Biochemist: The binder covers a helix and an adjoining loop on our target, the C-terminal domain of a bacterial AMP-binding enzyme.

Target: MIIRGGENVYCVEVENALFTHPEVTDAAVVGIPDRILGEEVGAVIQVRSQATLSEEALRHYLSERLAAFKVPCRIEMLREPLPRNANGKILKAELKLRFIAADTPSR

Starting binder: SLSEAERVELFVRGLMEALGLNEEERARVEKYRERFRQLMADAEDEELRRVIIAQHFQMVAEVVREHLRRVAQ

This is the structural model for those sequences.
Amino acid sequence: MIIRGGENVYCVEVENALFTHPEVTDAAVVGIPDRILGEEVGAVIQVRSQATLSEEALRHYLSERLAAFKVPCRIEMLREPLPRNANGKILKAELKLRFIAADTPSR
Amino acid sequence: SLSEAERVELFVRGLMEALGLNEEERARVEKYRERFRQLMADAEDEELRRVIIAQHFQMVAEVVREHLRRVAQ
């Protein structure tokens, strides 16, 4: 669960909305540290190899299905599989680090 | 008596049978049902369980709306 500006955001709710998009093959939602909000919503998404889906189009798709504060402000699209452990569970800590590293210039 | 998850699954199954979904529509709903079962099995928080159920109905409802538009053509 993500707490964004005092509002609860269930990762599963955002992930399920992403799973309805025909070009999305996998999805994981994580909280990203934010100075003002405490956390912001980040999504890492595996898309089909031939997908032409833009980040803007995906946000619009989600805005039709989710309350505005639940729509990820940070989206990363990948064509390779999301990292999972031997039990098939997504390694969300690694995904969270991708967003944190992107926010740290010159690192 | 049936669990909450089992009642939802029976309703969705009955809906699929009544509407005569095509193969693509059925595959989408079956993917959603598999995910729903996995999420409900792990959810211990009542609020989280309600979120999962509400989302499941919304996901299935979208397939149903698309089906109804398709058959109206």
């Amino acid at each position: 669960m993500i707490i964004r500006g005092g509002e609860n955001v269930y990762c599963v709710e955002v992930e399920n909305a992403l799973f309805t998009h025909p070009e999305v093959t996998d999805a994981a939602v994580v909280g990203i540290p934010d100075r003002i909000l405490g956390e912001e919503v980040g999504a890492v998404i595996q898309v089909r190899s031939q997908a032409t889906l833009s980040e803007e189009a995906l946000r619009h798709y989600l805005s039709e299905r989710l309350a505005a504060f639940k729509v990820p402000c940070r989206i990363e699209m990948l064509r390779e599989p999301l990292p999972r452990n031997a039990n098939g569970k997504i390694l969300k800590a690694e995904l969270k680090l991708r967003f944190i590293a992107a926010d740290t210039p010159s690192r | 008596s049936l669990s909450e998850a089992e009642r939802v699954e029976l309703f969705v199954r009955g809906l699929m049978e009544a509407l005569g979904l095509n193969e693509e529509e059925r595959a989408r709903v079956e993917k959603y049902r598999e995910r729903f079962r996995q999420l409900m099995a792990d959810a211990e928080d009542e609020e989280l369980r309600r979120v999962i159920i509400a989302q499941h109905f919304q996901m299935v409802a979208e397939v149903v709306r698309e089906h109804l538009r398709r058959v109206a053509q």

Structural biologist: Every structure and binding outcome here is computed, not measured. The binder's second and third helices lie across the target's Y10, V12, E13, N16, F19 and T20. Each round edits the best binder so far, the reference.

Biochemist: Might L to Q at position 39 with I to V at 52 bind more poorly?

Structural biologist: No, it should bind better, and becomes the reference. In helix 2, Q39 keeps leucine's contact with the target's V12, and its amide adds a hydrogen bond to the target's N16, a plausible gain. The shorter V52, in helix 3, only grazes V12. The binder's R35 loses its salt bridge to the target's E15.

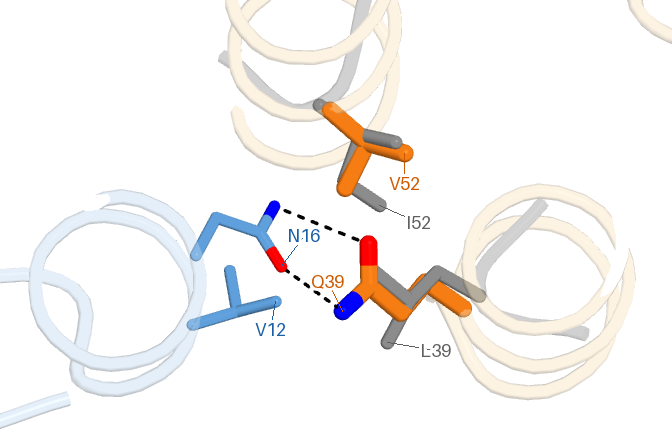
L to Q at 39 and I to V at 52 near the target's V12 and N16, with old side chains gray, new ones orange and target residues blue. In every panel, a dashed line is a polar contact in that particular model; the text counts only contacts that most of the models share.

Biochemist: Would L to E at 48 with F to L at 57 strengthen the grip?

Structural biologist: No, the predicted grip weakens. Position 48 still meets the target's Y10, and 57 has no lasting target contact either way. The binder's V51 leaves the target's E13, but the cause is unclear.

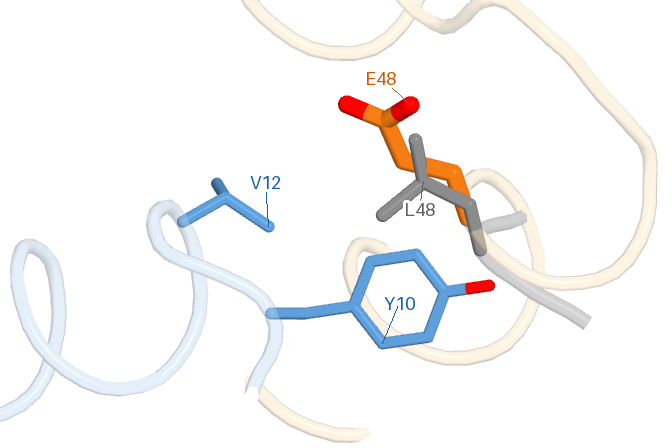
L to E at 48, with the target's Y10 and V12.

Biochemist: What happens to affinity with K to E at 31 and Q to R at 55?

Structural biologist: Predicted affinity falls sharply, with no reliable pose. K31 lies against the target's F19, and Q55 against its E13. Arginine may be too long there, despite the complementary charge.

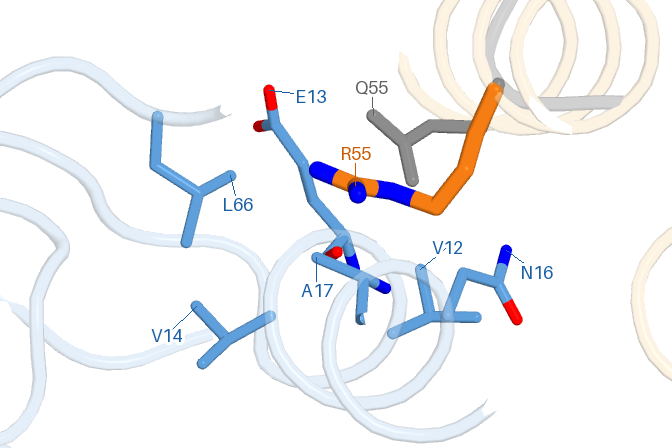
Q to R at 55, laid onto the reference pose, near the target's E13 and N16.

Biochemist: Might D to L at 45, E to R at 47 and Q to K at 55 bind more poorly?

Structural biologist: Yes, far poorer binding is expected, and the placement is uncertain. In the reference, loop residue D45 skims the target's Y10 and E47 rests on it. Again, a long cation at 55 is one suspect.

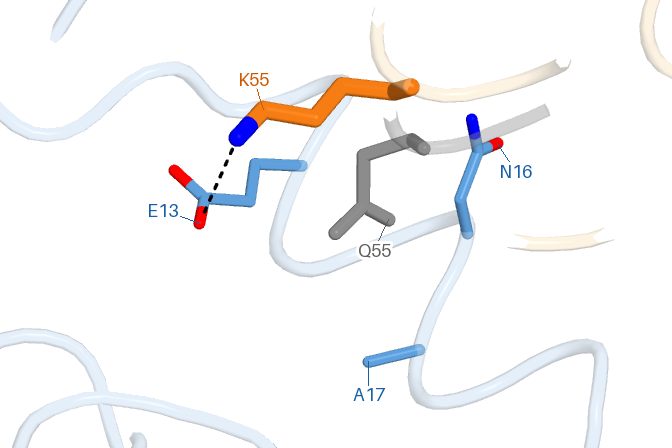
Q to K at 55, with the target's E13 and N16.

Biochemist: Would Q to T at 39, M to L at 59 and E to Q at 62 tighten binding?

Structural biologist: No, modelled binding weakens. T39 loses the hydrogen bond to the target's N16. L59 keeps the target's T20 but drops methionine's contact with N16, and Q62 cannot form the salt bridge to the target's R65. New hydrogen bonds from the binder's K31 and Q55 apparently don't compensate.

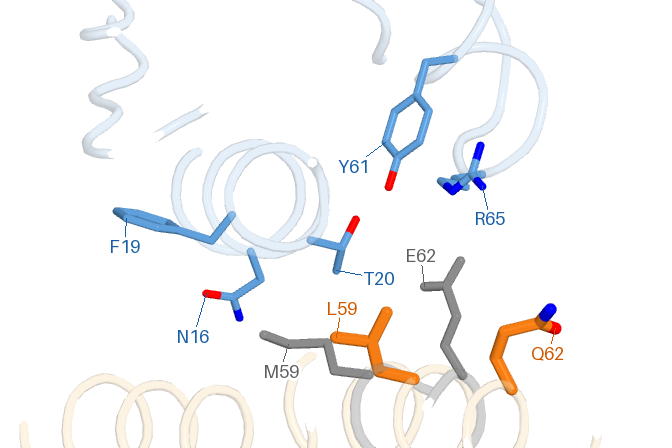
M to L at 59 and E to Q at 62, with the target's N16, T20 and R65.

Biochemist: How does affinity respond to D to L at 45 and Q to N at 55?

Structural biologist: It is predicted to fall. L45 loses the faint touch on the target's Y10. N55 keeps the target's E13 and adds packing and a hydrogen bond with N16, so the contacts explain little.

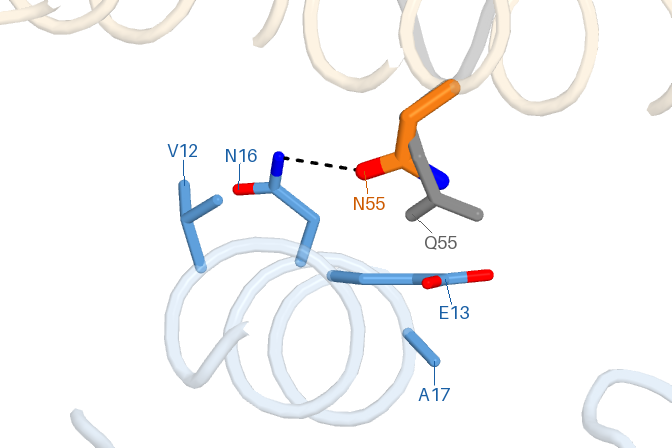
Q to N at 55, with the target's E13 and N16.

Biochemist: Might E to L at 4, R to I at 33 and Q to L at 39 bind less well?

Structural biologist: Yes, poorer binding is expected. Positions 4 and 33 have no regular target partner. L39 still meets the target's V12 but cannot hydrogen-bond to N16, which again suggests glutamine's value.

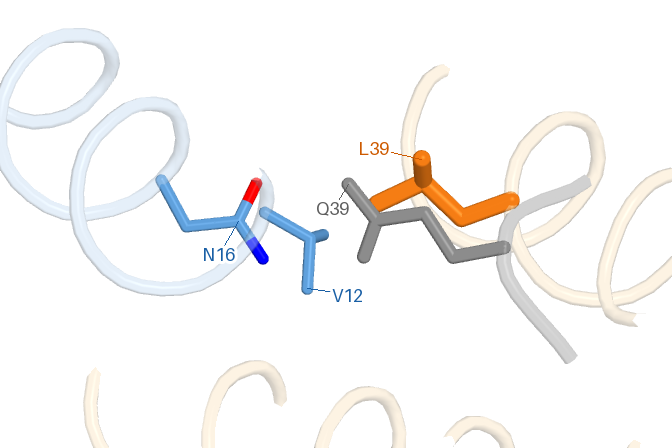
Q to L at 39, with the target's V12 and N16.

Biochemist: Would Q to L at 39, D to I at 45 and M to W at 59 strengthen the grip?

Structural biologist: No, the predicted grip weakens greatly, leaving no dependable pose. The amide at 39 goes, and rigid tryptophan may not fit where flexible methionine lies across the target's N16 and T20.

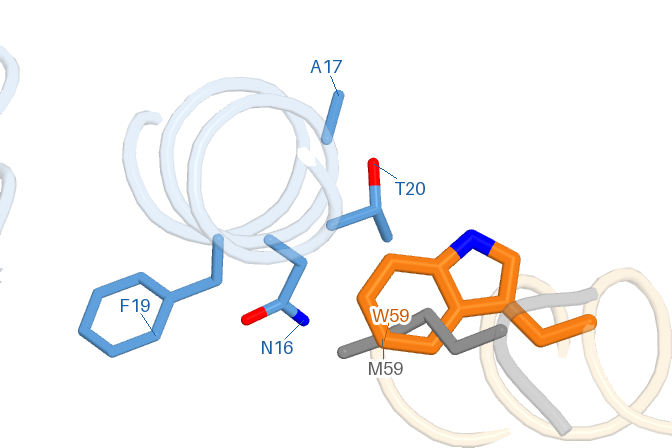
M to W at 59, with the target's N16 and T20.

Biochemist: What happens with Y to M at 32 and E to A at 62?

Structural biologist: Predicted affinity drops steeply. Both M32 and the binder's K31 lose the target's F19, and A62 gives up the bridge to its R65. Tyrosine's ring may be a better partner for phenylalanine.

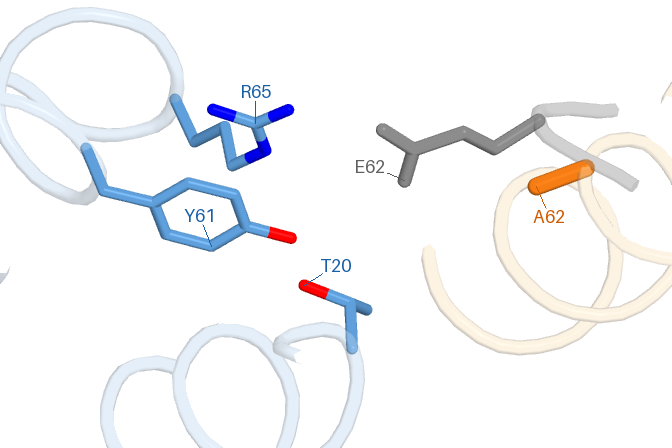
E to A at 62, with the target's T20 and R65.

Biochemist: Might D to Q at 45, Q to M at 55 and M to I at 59 bind more poorly?

Structural biologist: Yes, much poorer binding is expected, without a trustworthy pose. Position 55 loses its polar tip beside the target's E13, and branched isoleucine may sit badly against N16 and T20. I can't separate the effects.

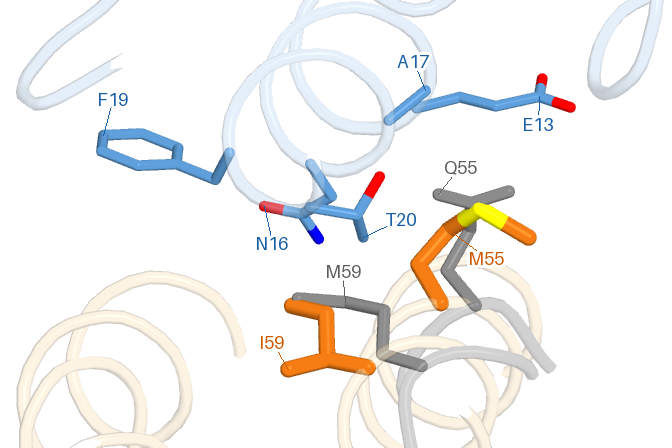
Q to M at 55 and M to I at 59, with the target's E13, N16 and T20.

Biochemist: Would K to D at 31, E to T at 47 and L to F at 48 tighten the hold?

Structural biologist: No, the modelled hold loosens. T47 and F48 keep the target's Y10, and F48 also reaches V12. But short D31 leaves the target's F19, and the binder's R35 loses its hydrogen bond to N16.

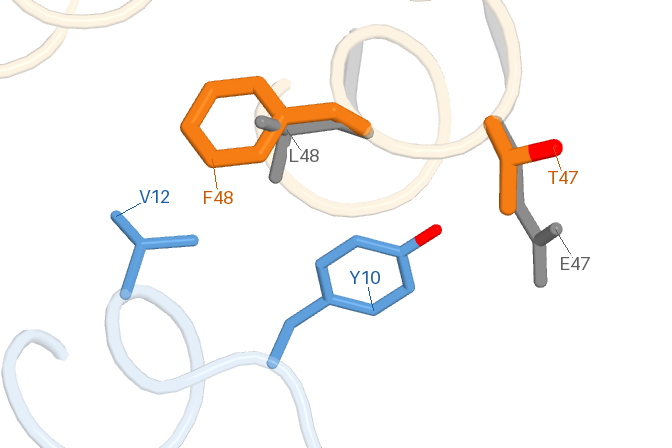
L to F at 48 and E to T at 47, with the target's Y10 and V12.

Biochemist: What happens to affinity with E to K at 34, L to E at 48 and Q to T at 55?

Structural biologist: Predicted affinity rises greatly, making this the reference. K34 has no persistent target contact, and E48 only brushes the target's Y10. Compact T55 nestles against the target's E13 and N16, hydrogen-bonding to N16. The binder's R35 gains a salt bridge to the target's D26 and a hydrogen bond to its A27 backbone, despite nearing its positive R84. Since N55 makes the same contacts as T55 in a weaker design, R35's new partners may matter, but no edit earns sole credit.

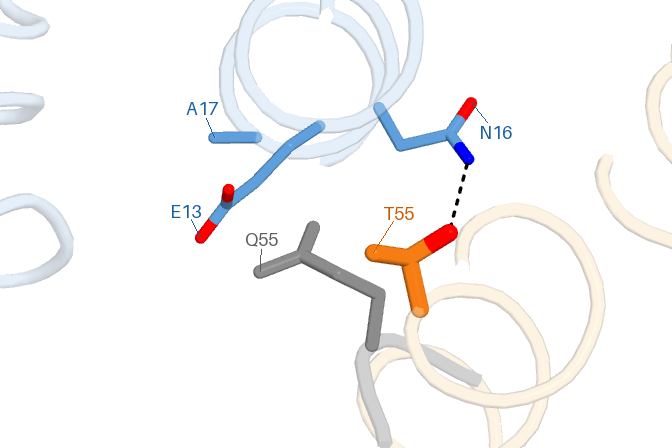
Q to T at 55, with the target's E13 and N16.

Biochemist: Might Y to L at 32 with V to F at 52 bind more poorly?

Structural biologist: Yes, far poorer binding is expected, with no convincing pose. The ring lying on the target's F19 and T20 goes, and phenylalanine may crowd the target's V12 where valine fits.

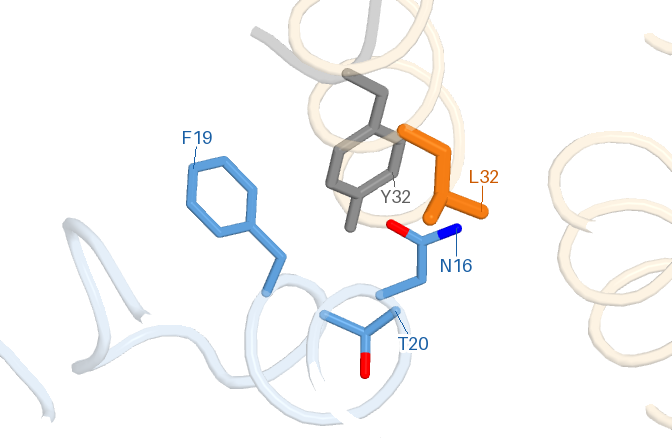
Y to L at 32, with the target's F19 and T20.

Biochemist: Would K to N at 31 with V to T at 51 strengthen the grip?

Structural biologist: No, predicted binding stays roughly level, so the reference stands. N31 leaves the target's F19, and the more polar T51 trades Y10 and V12 for E13. The binder's R35 loses hydrogen bonds to N16 and A27, perhaps offset by its new one to the target's T25 backbone and the binder's D45 bonding to Y10.

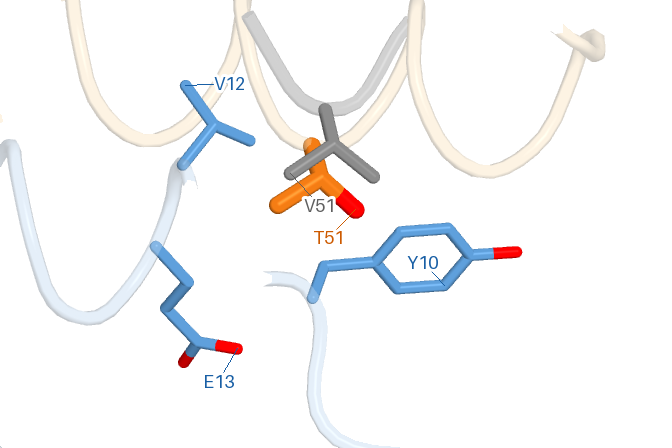
V to T at 51, with the target's Y10, V12 and E13.

Biochemist: What follows from R to E at 35, V to A at 51 and M to L at 59?

Structural biologist: Predicted affinity plunges, and the pose is unresolved. Glutamate would probably repel the target's D26, arginine's partner. Alanine offers the target's Y10 and V12 less surface, and leucine lacks methionine's reach.

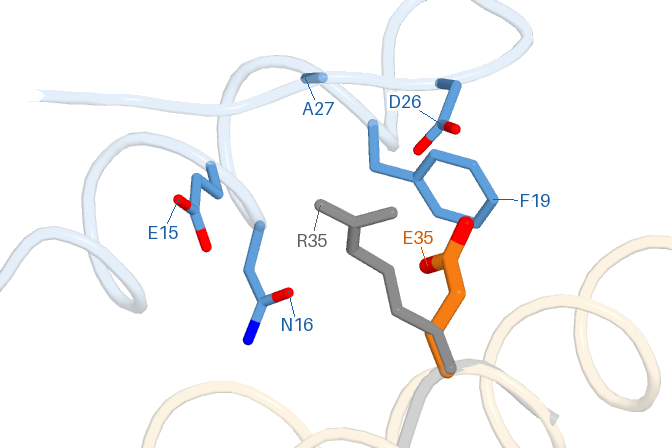
R to E at 35, laid onto the reference pose, near the target's N16, D26 and A27.

Biochemist: Might Y to M at 32 with V to K at 51 bind less well?

Structural biologist: Yes, it should bind far worse, and has no reliable placement. The ring against the target's F19 goes again, and a long, charged lysine may be unwelcome against its Y10 and V12.

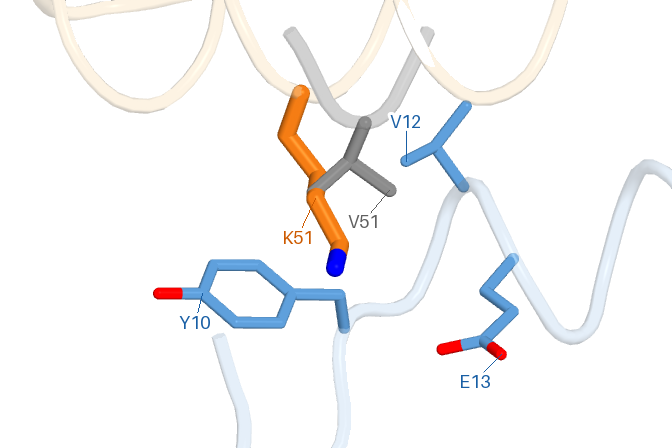
V to K at 51, with the target's Y10 and V12.

Biochemist: Would R to I at 33 with E to D at 62 strengthen binding?

Structural biologist: Yes, predicted binding improves, and both edits are kept. Position 33 stays without a regular target partner, and the shorter D62 loses the bridge to the target's R65. Contacts don't explain the gain, but that bridge looks dispensable.

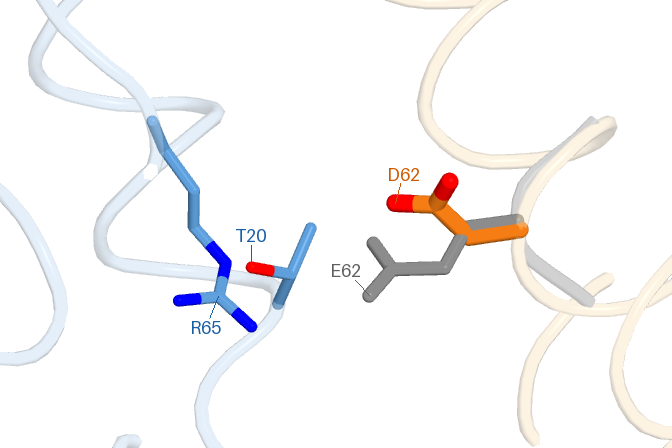
E to D at 62, with the target's T20 and R65.

Biochemist: Which design is best overall?

Structural biologist: This one, predicted to bind far better than the start, with a confidently modelled interface. It carries I33, K34, Q39, E48, V52, T55 and D62.

Final binder: SLSEAERVELFVRGLMEALGLNEEERARVEKYIKRFRQQMADAEDEEERRVVIATHFQMVADVVREHLRRVAQ

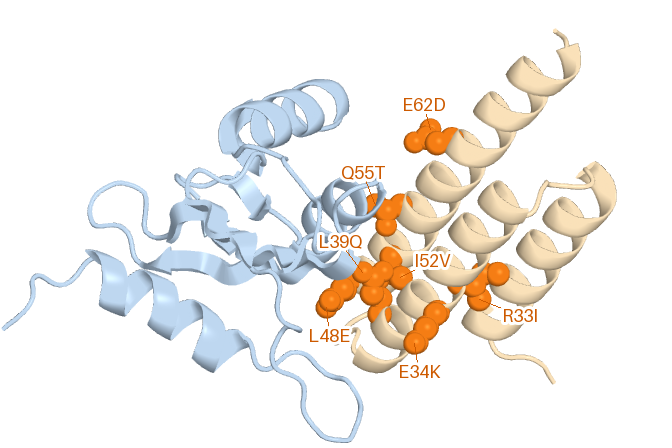
The final complex, target pale blue and binder pale orange, with side chains differing from the start as orange spheres.

Biochemist: What does this target want from a binder?

Structural biologist: The predictions favor polar partners around the target's N16: glutamine at binder position 39, threonine at 55, and arginine at 35, which also reaches the target's D26 and A27. They favor tyrosine at 32 against the target's F19, methionine at 59 across N16 and T20, and small side chains at 51 and 52, valines here, against V12.

The edits come in groups, so the warnings are tentative. Avoid long cations at 55 or 51, bulky rings at 52 or 59, an acid at 35, and losing the ring at 32.